Q: The target is a GYD family protein, or possibly one domain of it, with this sequence: MPHYVALLNWTEQGIRSVKETVKRAENAKAMARKLGGKLDVWYTMGKHDIVSIIEMPSDEAYNKFAVWLGSQGNVRTTTLKAWPQEEMSKIIDGLP

The starting antibody Fv, numbered sequentially along each chain, is: VH: EVQLEESGGGLVTPGGSLRLSCAASGYIDSDDLGSWVRQTPEKRLEWVAFISDSGLVTSYPDTVKGRFTISRDDAKNTLYLQMSSLQSEDTAMYYCTRLGFKNSFYWGRGTTLTVSS VL: QAVVTQESALTTSPGETVTLTCRSSTGAVTASDVPNWVQEKPDHLFTGLIGATSNRAAGVPVRFSGSLIGGKAALTITGAQTEDEAIYFCALEGATDSVFGGGTKLTVL

The two are predicted to dock like this:
Amino acid sequence: MPHYVALLNWTEQGIRSVKETVKRAENAKAMARKLGGKLDVWYTMGKHDIVSIIEMPSDEAYNKFAVWLGSQGNVRTTTLKAWPQEEMSKIIDGLP
Amino acid sequence: EVQLEESGGGLVTPGGSLRLSCAASGYIDSDDLGSWVRQTPEKRLEWVAFISDSGLVTSYPDTVKGRFTISRDDAKNTLYLQMSSLQSEDTAMYYCTRLGFKNSFYWGRGTTLTVSS
Amino acid sequence: QAVVTQESALTTSPGETVTLTCRSSTGAVTASDVPNWVQEKPDHLFTGLIGATSNRAAGVPVRFSGSLIGGKAALTITGAQTEDEAIYFCALEGATDSVFGGGTKLTVL
Repeated sequence: MPHYVALLNWTEQGIRSVKETVKRAENAKAMARKLGGKLDVWYTMGKHDIVSIIEMPSDEAYNKFAVWLGSQGNVRTTTLKAWPQEEMSKIIDGLP
Repeated sequence: EVQLEESGGGLVTPGGSLRLSCAASGYIDSDDLGSWVRQTPEKRLEWVAFISDSGLVTSYPDTVKGRFTISRDDAKNTLYLQMSSLQSEDTAMYYCTRLGFKNSFYWGRGTTLTVSS
Repeated sequence: QAVVTQESALTTSPGETVTLTCRSSTGAVTASDVPNWVQEKPDHLFTGLIGATSNRAAGVPVRFSGSLIGGKAALTITGAQTEDEAIYFCALEGATDSVFGGGTKLTVL
């Protein structure tokens, strides 16, 4: 199953209503589950406000989730496609 | 294999209260979403309650909001539906559902509620 | 709130391909509506078939597939079998809510 690292920053709307962030994150977890995946949520200090590790059944499912999340208007997402060590090992074994 | 078994249905007079339980046997391999869905005598399916994996978020349609309360006890692997101020329109077969990781999509066998004077 | 509409009944024959559809009153069904499909067989036996438009649940035969066609969610049974005679419900999902269609009675003769 594909993995992603999402780096998130609150929009103006998102930070103005930050008291709702835990409920919004729970709603995002539920939507990810309904799209066949799961996500973790970590609130971070620094350049980004939230970091998530996300599993989704496909790049298309991830994009559906990311667009839905963005449409809520509370965060902007920078996406890194990611491979766990076990999957990276398979890539290494396949090198010419 | 996961099986969901509802219990607690029965005959209740209008205005009455009842608590449904839904025990899961077997392992659900991720934290899961819980729901209750009812099938009316007209064979329509209506969602009536949702609970998030942590239990922090619950949601209800307007038809039951304020009268129904979903809860979960993860130590017992059980969902509950507390129903109050029951009306004849609440007569239905009640199913619990659970949605886990990788399309682990479970329905119970149902329990009947009849609201009649 | 959205009204979700399905064909009330369809008839097919063994070996035929049949497609059931699921329409929303609020507009075209998209992946963001998270369409899913459940099967009801006699004695109140409900089985989840398809989640998130096209994700087949574990143990569901490969002849069942889900898609978006023409602004509708679709359940396609490729090579229908007599045991596929059932009522099929679609649901459209928000993050914390669901709306079910009225169900399609599929007869396999």

A: Every structure here is a computed model, and every binding outcome is a prediction drawn from such models.

Q: The first round makes the light-chain substitutions A31W and T96V. What happens?

A: Predicted affinity is higher, and both enter the baseline. In CDR-L1, alanine 31 meets the target's K64, while tryptophan also reaches W68 on the same helix. Position 96 in CDR-L3 only grazes target N27 and K34, before and after. The added aromatic contact is the likelier cause, though the substitutions come together.

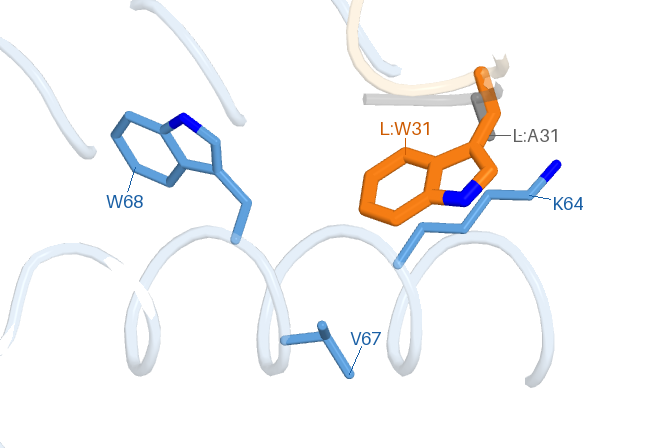
Light-chain A31W, with the old side chain in gray, the new one in orange and target K64, V67 and W68 in blue. Here and below, any dashes link polar atoms that lie close in one sampled model; the discussion ignores those that don't recur across predictions.

Q: What does light-chain A95E do?

A: Predicted affinity is about the same, so the baseline stands. This CDR-L3 residue still rests against target N27 and M31 and hydrogen-bonds to K34 through its backbone. Glutamate adds contact with target W68, but elsewhere heavy-chain D31 now lies near the like-charged target D40, so gains and costs may cancel.

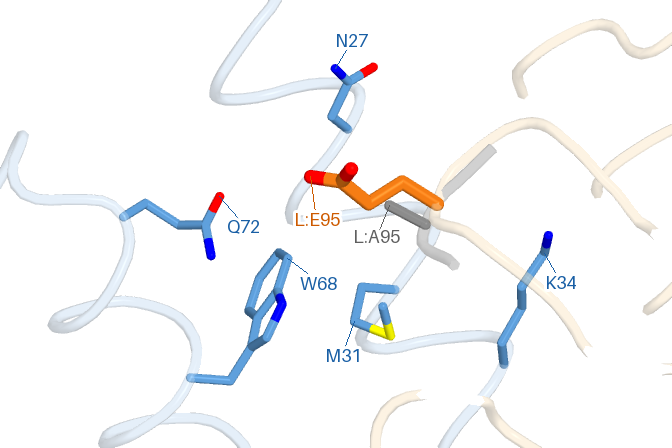
Light-chain A95E with target N27, M31, K34, W68 and Q72.

Q: And heavy-chain L56P with light-chain G94D?

A: The variant is far inferior by the score and is dropped. In the baseline, heavy-chain L56 in CDR-H2 lies against target E26, and the light-chain G94 backbone bonds to target K34. The variant cannot be placed reliably, so its contacts are unknown. Adding proline or removing glycine could each distort a binding loop.

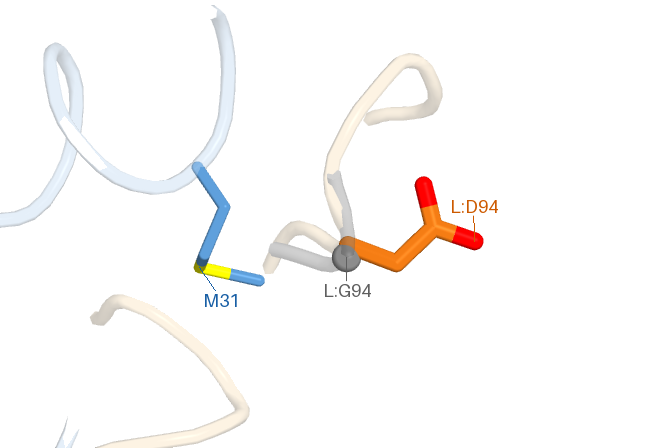
Light-chain G94D near target M31.

Q: How do heavy-chain D31E and L33S fare in CDR-H1?

A: They give a poorer predicted binder and are not kept. Glutamate retains the backbone hydrogen bond to target R33 and adds a salt bridge to K38, while heavy-chain D53 gains one to R33. But where leucine covers target A30, R33 and K34, serine only brushes R33. The lost nonpolar contact probably outweighs the new charge pairs.

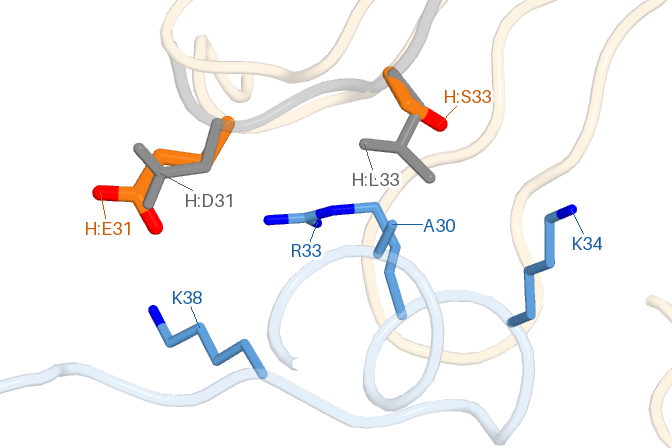
Heavy-chain L33S and D31E with target A30, R33, K34 and K38.

Q: What about light-chain N55D and D97W?

A: This pair is superior by the score and joins the baseline. In CDR-L2, asparagine 55 skims target L35, G36 and P57, and aspartate skims only L35. Position 97 in CDR-L3 has marginal contact with target K34 either way. These contacts do not explain the gain.

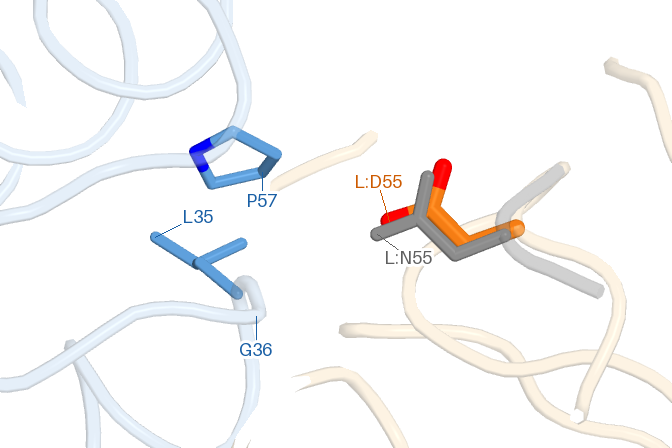
Light-chain N55D with target L35, G36 and P57.

Q: Next come heavy-chain L33E and V57Q. What is the result?

A: Predicted affinity is much lower, and neither stays. Glutamate 33 forms a salt bridge with target R33, as does heavy-chain D53, but leucine's contacts with target A30 and K34 are gone. Glutamine 57 keeps valine's contacts with target K23 and E26 and adds a hydrogen bond to N27. As with serine, a polar residue at 33 seems a poor trade, although V57Q may contribute.

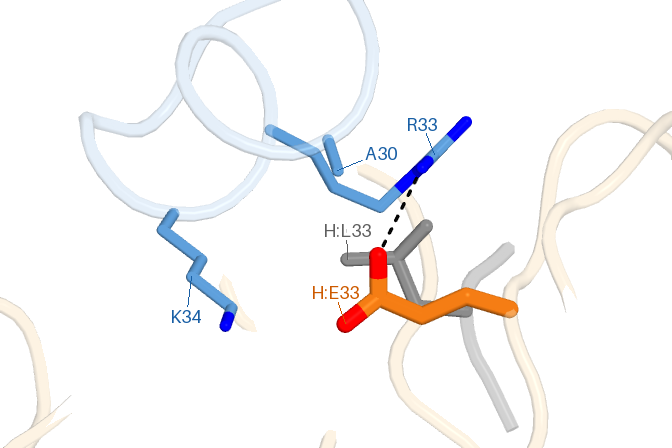
Heavy-chain L33E with target A30, R33 and K34.

Q: What follows from light-chain W31G and S98A?

A: A far poorer predicted binder, which leaves the baseline unchanged. Tryptophan lies against target K64 and W68, whereas glycine just grazes L35 and K64. Position 98 makes no stable target contact in either form, which points to the missing ring as the likelier cause.

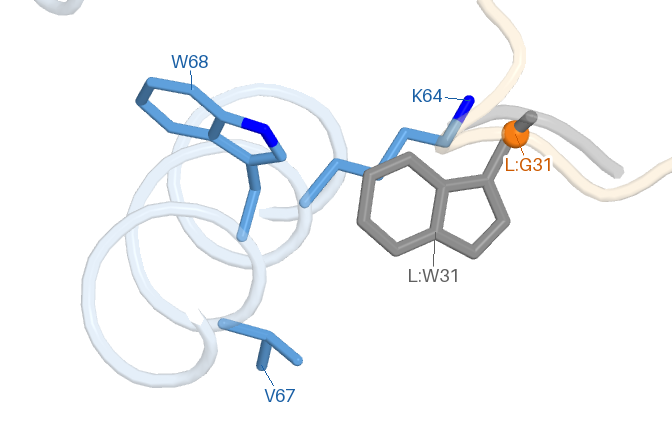
Light-chain W31G with target K64, V67 and W68.

Q: How does heavy-chain S54P with L99I compare?

A: It is much inferior by the score and is set aside. Proline removes serine's CDR-H2 hydrogen bond to target E26. The heavy-chain L56 backbone now bonds to E26, and heavy-chain D53 no longer crowds that charge, but this apparently does not compensate. In CDR-H3, leucine 99 contacts target R33 and K34, while isoleucine, branching nearer the backbone, keeps only R33. Either loss could matter.

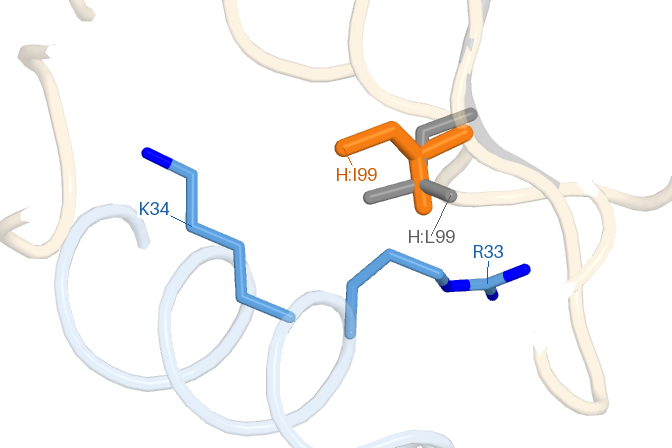
Heavy-chain L99I with target R33 and K34.

Q: And light-chain A52G with A95K?

A: Predicted affinity falls a long way, so both are discarded. In the baseline, light-chain A52 touches target L35, and light-chain A95 sits by target N27, M31 and K34. No dependable arrangement emerges for the variant. Glycine removes a nonpolar contact and lysine could repel target K34, but both explanations are conjecture.

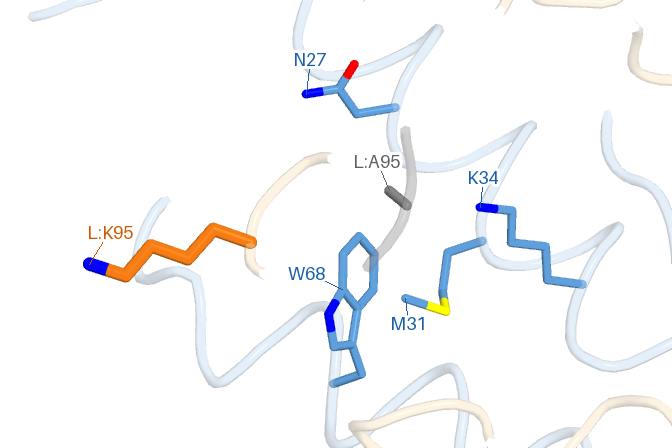
Light-chain A95K, with the variant laid onto the earlier design's pose, beside target N27, M31, K34 and W68.

Q: What does light-chain A57F do alone?

A: It makes a better predicted binder and is carried forward. Neither alanine nor phenylalanine at this CDR-L2 position contacts the target consistently, and elsewhere heavy-chain K102 loses contact with target M1. The contacts leave the improvement unexplained, though an indirect effect on the loops is possible.

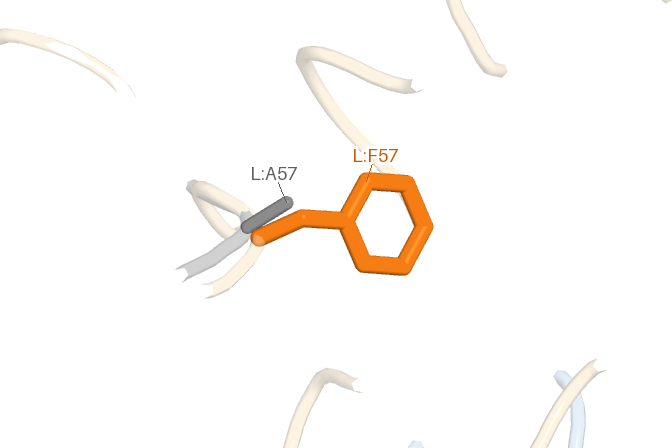
Light-chain A57F, with no target residue close enough to be drawn.

Q: What about heavy-chain F105Q with light-chain W31A?

A: Predicted affinity is lower, and the baseline holds. Heavy-chain position 105 in CDR-H3 has no lasting target contact with either side chain. Returning light-chain 31 to alanine keeps target K64 but gives up W68. That fits a benefit from tryptophan, although F105Q could also affect the antibody's own structure.

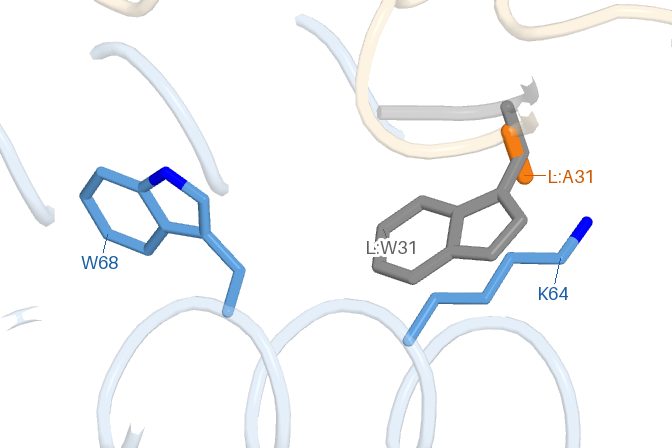
Light-chain W31A with target K64 and W68.

Q: How does heavy-chain L99T fare?

A: By the score it is far inferior, so leucine stays. Leucine lies along target R33 and K34 and, in this baseline, makes a backbone hydrogen bond to R33. Threonine leaves only a faint touch on R33, and a new contact between light-chain W31 and target V67 does not rescue it. This substitution isolates the position. Together with the isoleucine variant, it suggests that leucine's shape and reach suit the nonpolar stems of these basic side chains.

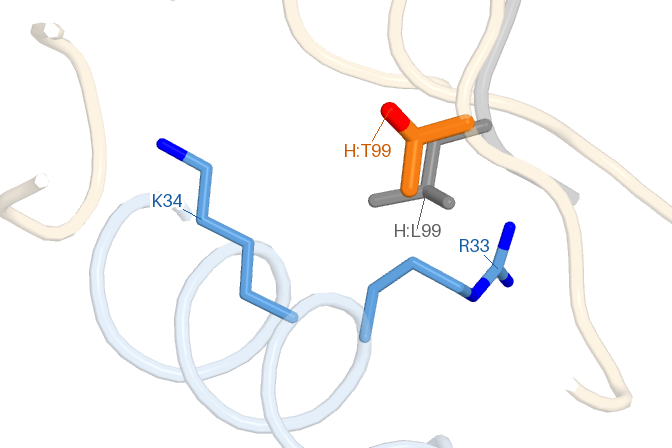
Heavy-chain L99T with target R33 and K34.

Q: What happens with light-chain W31Y and A95Q?

A: The result is a much poorer predicted binder, and it is not adopted. The complex is too uncertain to show whether tyrosine preserves tryptophan's contacts with target K64 and W68, or glutamine preserves alanine's with N27, M31 and K34. Since the similarly sized glutamate is tolerated at 95, bulk alone is an unlikely explanation.

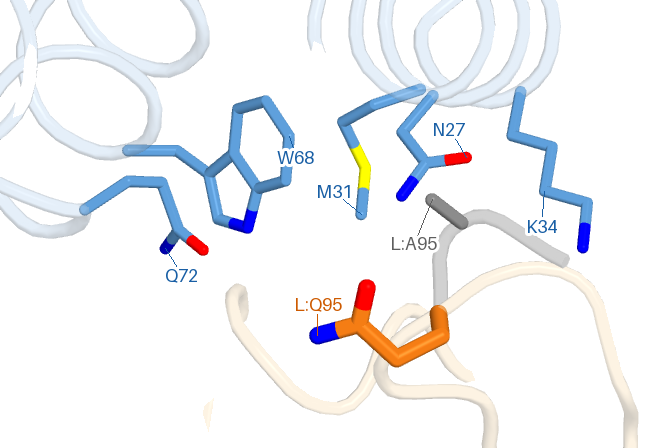
Light-chain A95Q, with the variant laid onto the earlier design's pose, beside target N27, M31, K34, W68 and Q72.

Q: And heavy-chain L56K with F101K?

A: Predicted affinity is far lower, and both are left behind. Lysine 56 loses leucine's contact with target E26 and forms no steady salt bridge, while heavy-chain V57 loses target K23. In CDR-H3, phenylalanine 101 spans target M1, G37, K38 and E55, but lysine contacts only R33. Heavy-chain D31 gains a salt bridge to target K38 and light-chain W31 reaches V67, yet these seem too little to replace the lost packing.

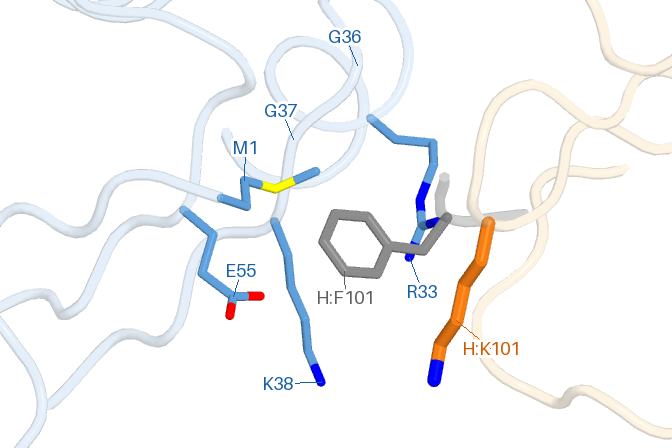
Heavy-chain F101K with target M1, R33, G36, G37, K38 and E55.

Q: What comes of heavy-chain F101Y with light-chain A95L?

A: The pair is greatly inferior by the score and goes no further. Without a trustworthy model of the complex, the fate of phenylalanine's patch around target G37 and alanine's around M31 is unknown. The added hydroxyl or the branched leucine might fit badly, but their effects cannot be separated.

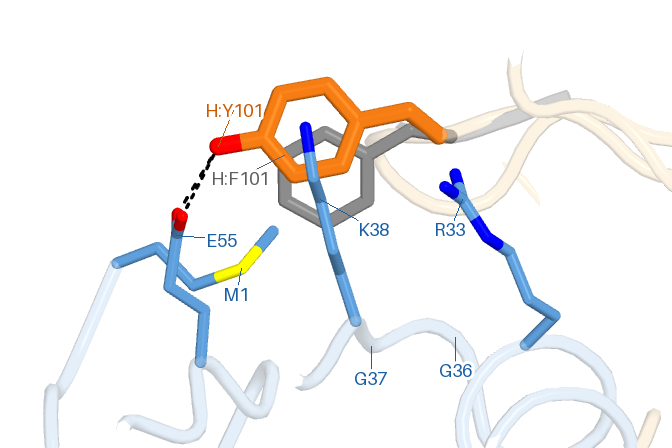
Heavy-chain F101Y with target M1, R33, G36, G37, K38 and E55.

Q: How about heavy-chain D53E with light-chain V34D?

A: Predicted affinity drops sharply, so the baseline remains. Glutamate 53 stays near the like-charged target E26 but adds a salt bridge to K29. Aspartate 34 in CDR-L1 keeps valine's contacts with target M31 and K34 and adds a salt bridge to K34. The antibody shifts, however. Heavy-chain D31, L33 and F50 pick up target K38, K29 and E26 respectively, but L33 loses target K34, and heavy-chain S52 and S54 lose their hydrogen bonds to E26. The new charge pairs appear to cost the original fit.

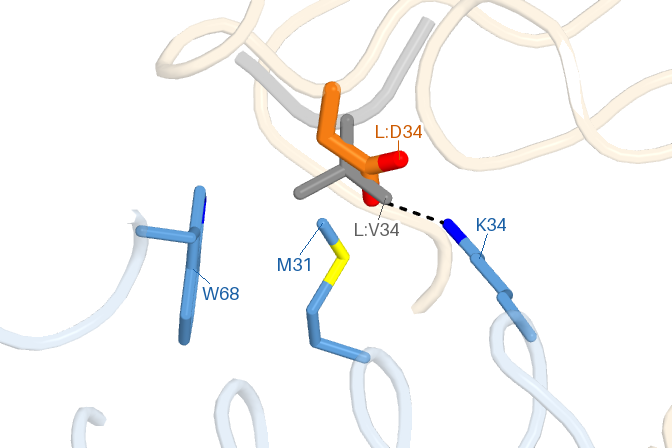
Light-chain V34D, with the old binder laid onto the new pose, beside target M31, K34 and W68.

Q: What do heavy-chain L56N and light-chain G94T do?

A: They yield a far poorer predicted binder and are not retained. Asparagine swaps leucine's packing against target E26 for a hydrogen bond, and threonine keeps glycine's backbone bond to target K34. Lost nonpolar contact or strain where glycine sat could be responsible, but the contacts do not settle it.

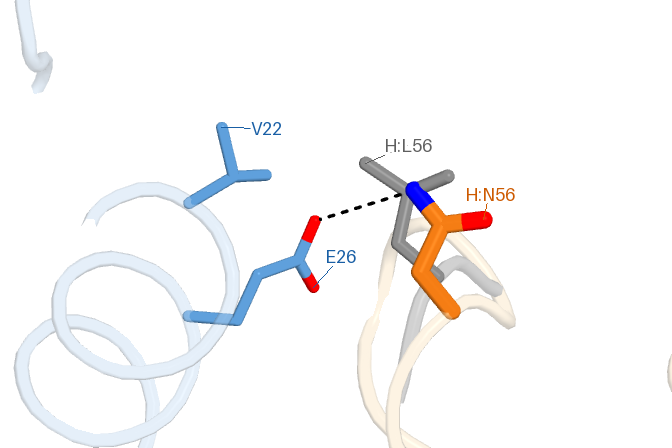
Heavy-chain L56N with target V22 and E26.

Q: Which design is best overall?

A: The baseline carrying light-chain A31W, N55D, A57F, T96V and D97W, with the heavy chain unchanged. Its predicted affinity is far higher than the starting design's, and its modeled interface is moderately confident. Its sequence is: VH: EVQLEESGGGLVTPGGSLRLSCAASGYIDSDDLGSWVRQTPEKRLEWVAFISDSGLVTSYPDTVKGRFTISRDDAKNTLYLQMSSLQSEDTAMYYCTRLGFKNSFYWGRGTTLTVSS VL: QAVVTQESALTTSPGETVTLTCRSSTGAVTWSDVPNWVQEKPDHLFTGLIGATSDRFAGVPVRFSGSLIGGKAALTITGAQTEDEAIYFCALEGAVWSVFGGGTKLTVL

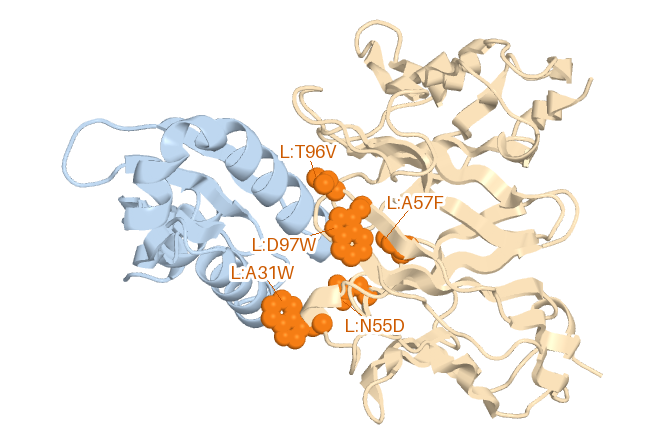
The whole final complex, with the target pale blue, the binder pale orange and side chains that differ from the start as orange spheres.

Q: What does this target want from a binder?

A: The predictions favor nonpolar cover along the target helix from K23 to L35, especially around R33 and K34. Heavy-chain L99 has the most direct support, and paired substitutions point to heavy-chain L33 as well. Light-chain V34 and A52 cover target M31, K34 and L35. On the flanks, the models favor large aromatic side chains: heavy-chain F101 by target M1, G37, K38 and E55, and light-chain W31 against target K64 and W68.

The favored designs also keep specific polar anchors. Heavy-chain S52 and S54 hydrogen-bond to target E26, with heavy-chain L56 and V57 alongside. Target R33 bonds to the backbones of heavy-chain D31 and L99. Target K34 takes a salt bridge from light-chain E93 and backbone bonds from light-chain G94 and A95, where glutamate is also tolerated. Light-chain F57 and the D55 and W97 pair improve the prediction without an evident contact to explain it.

The predictions argue against shrinking the nonpolar contact residues, trading them for salt bridges or hydrogen bonds, putting proline into CDR-H2, or replacing light-chain G94. Most of these warnings rest on paired substitutions, so they are firmer as a pattern than for any single residue.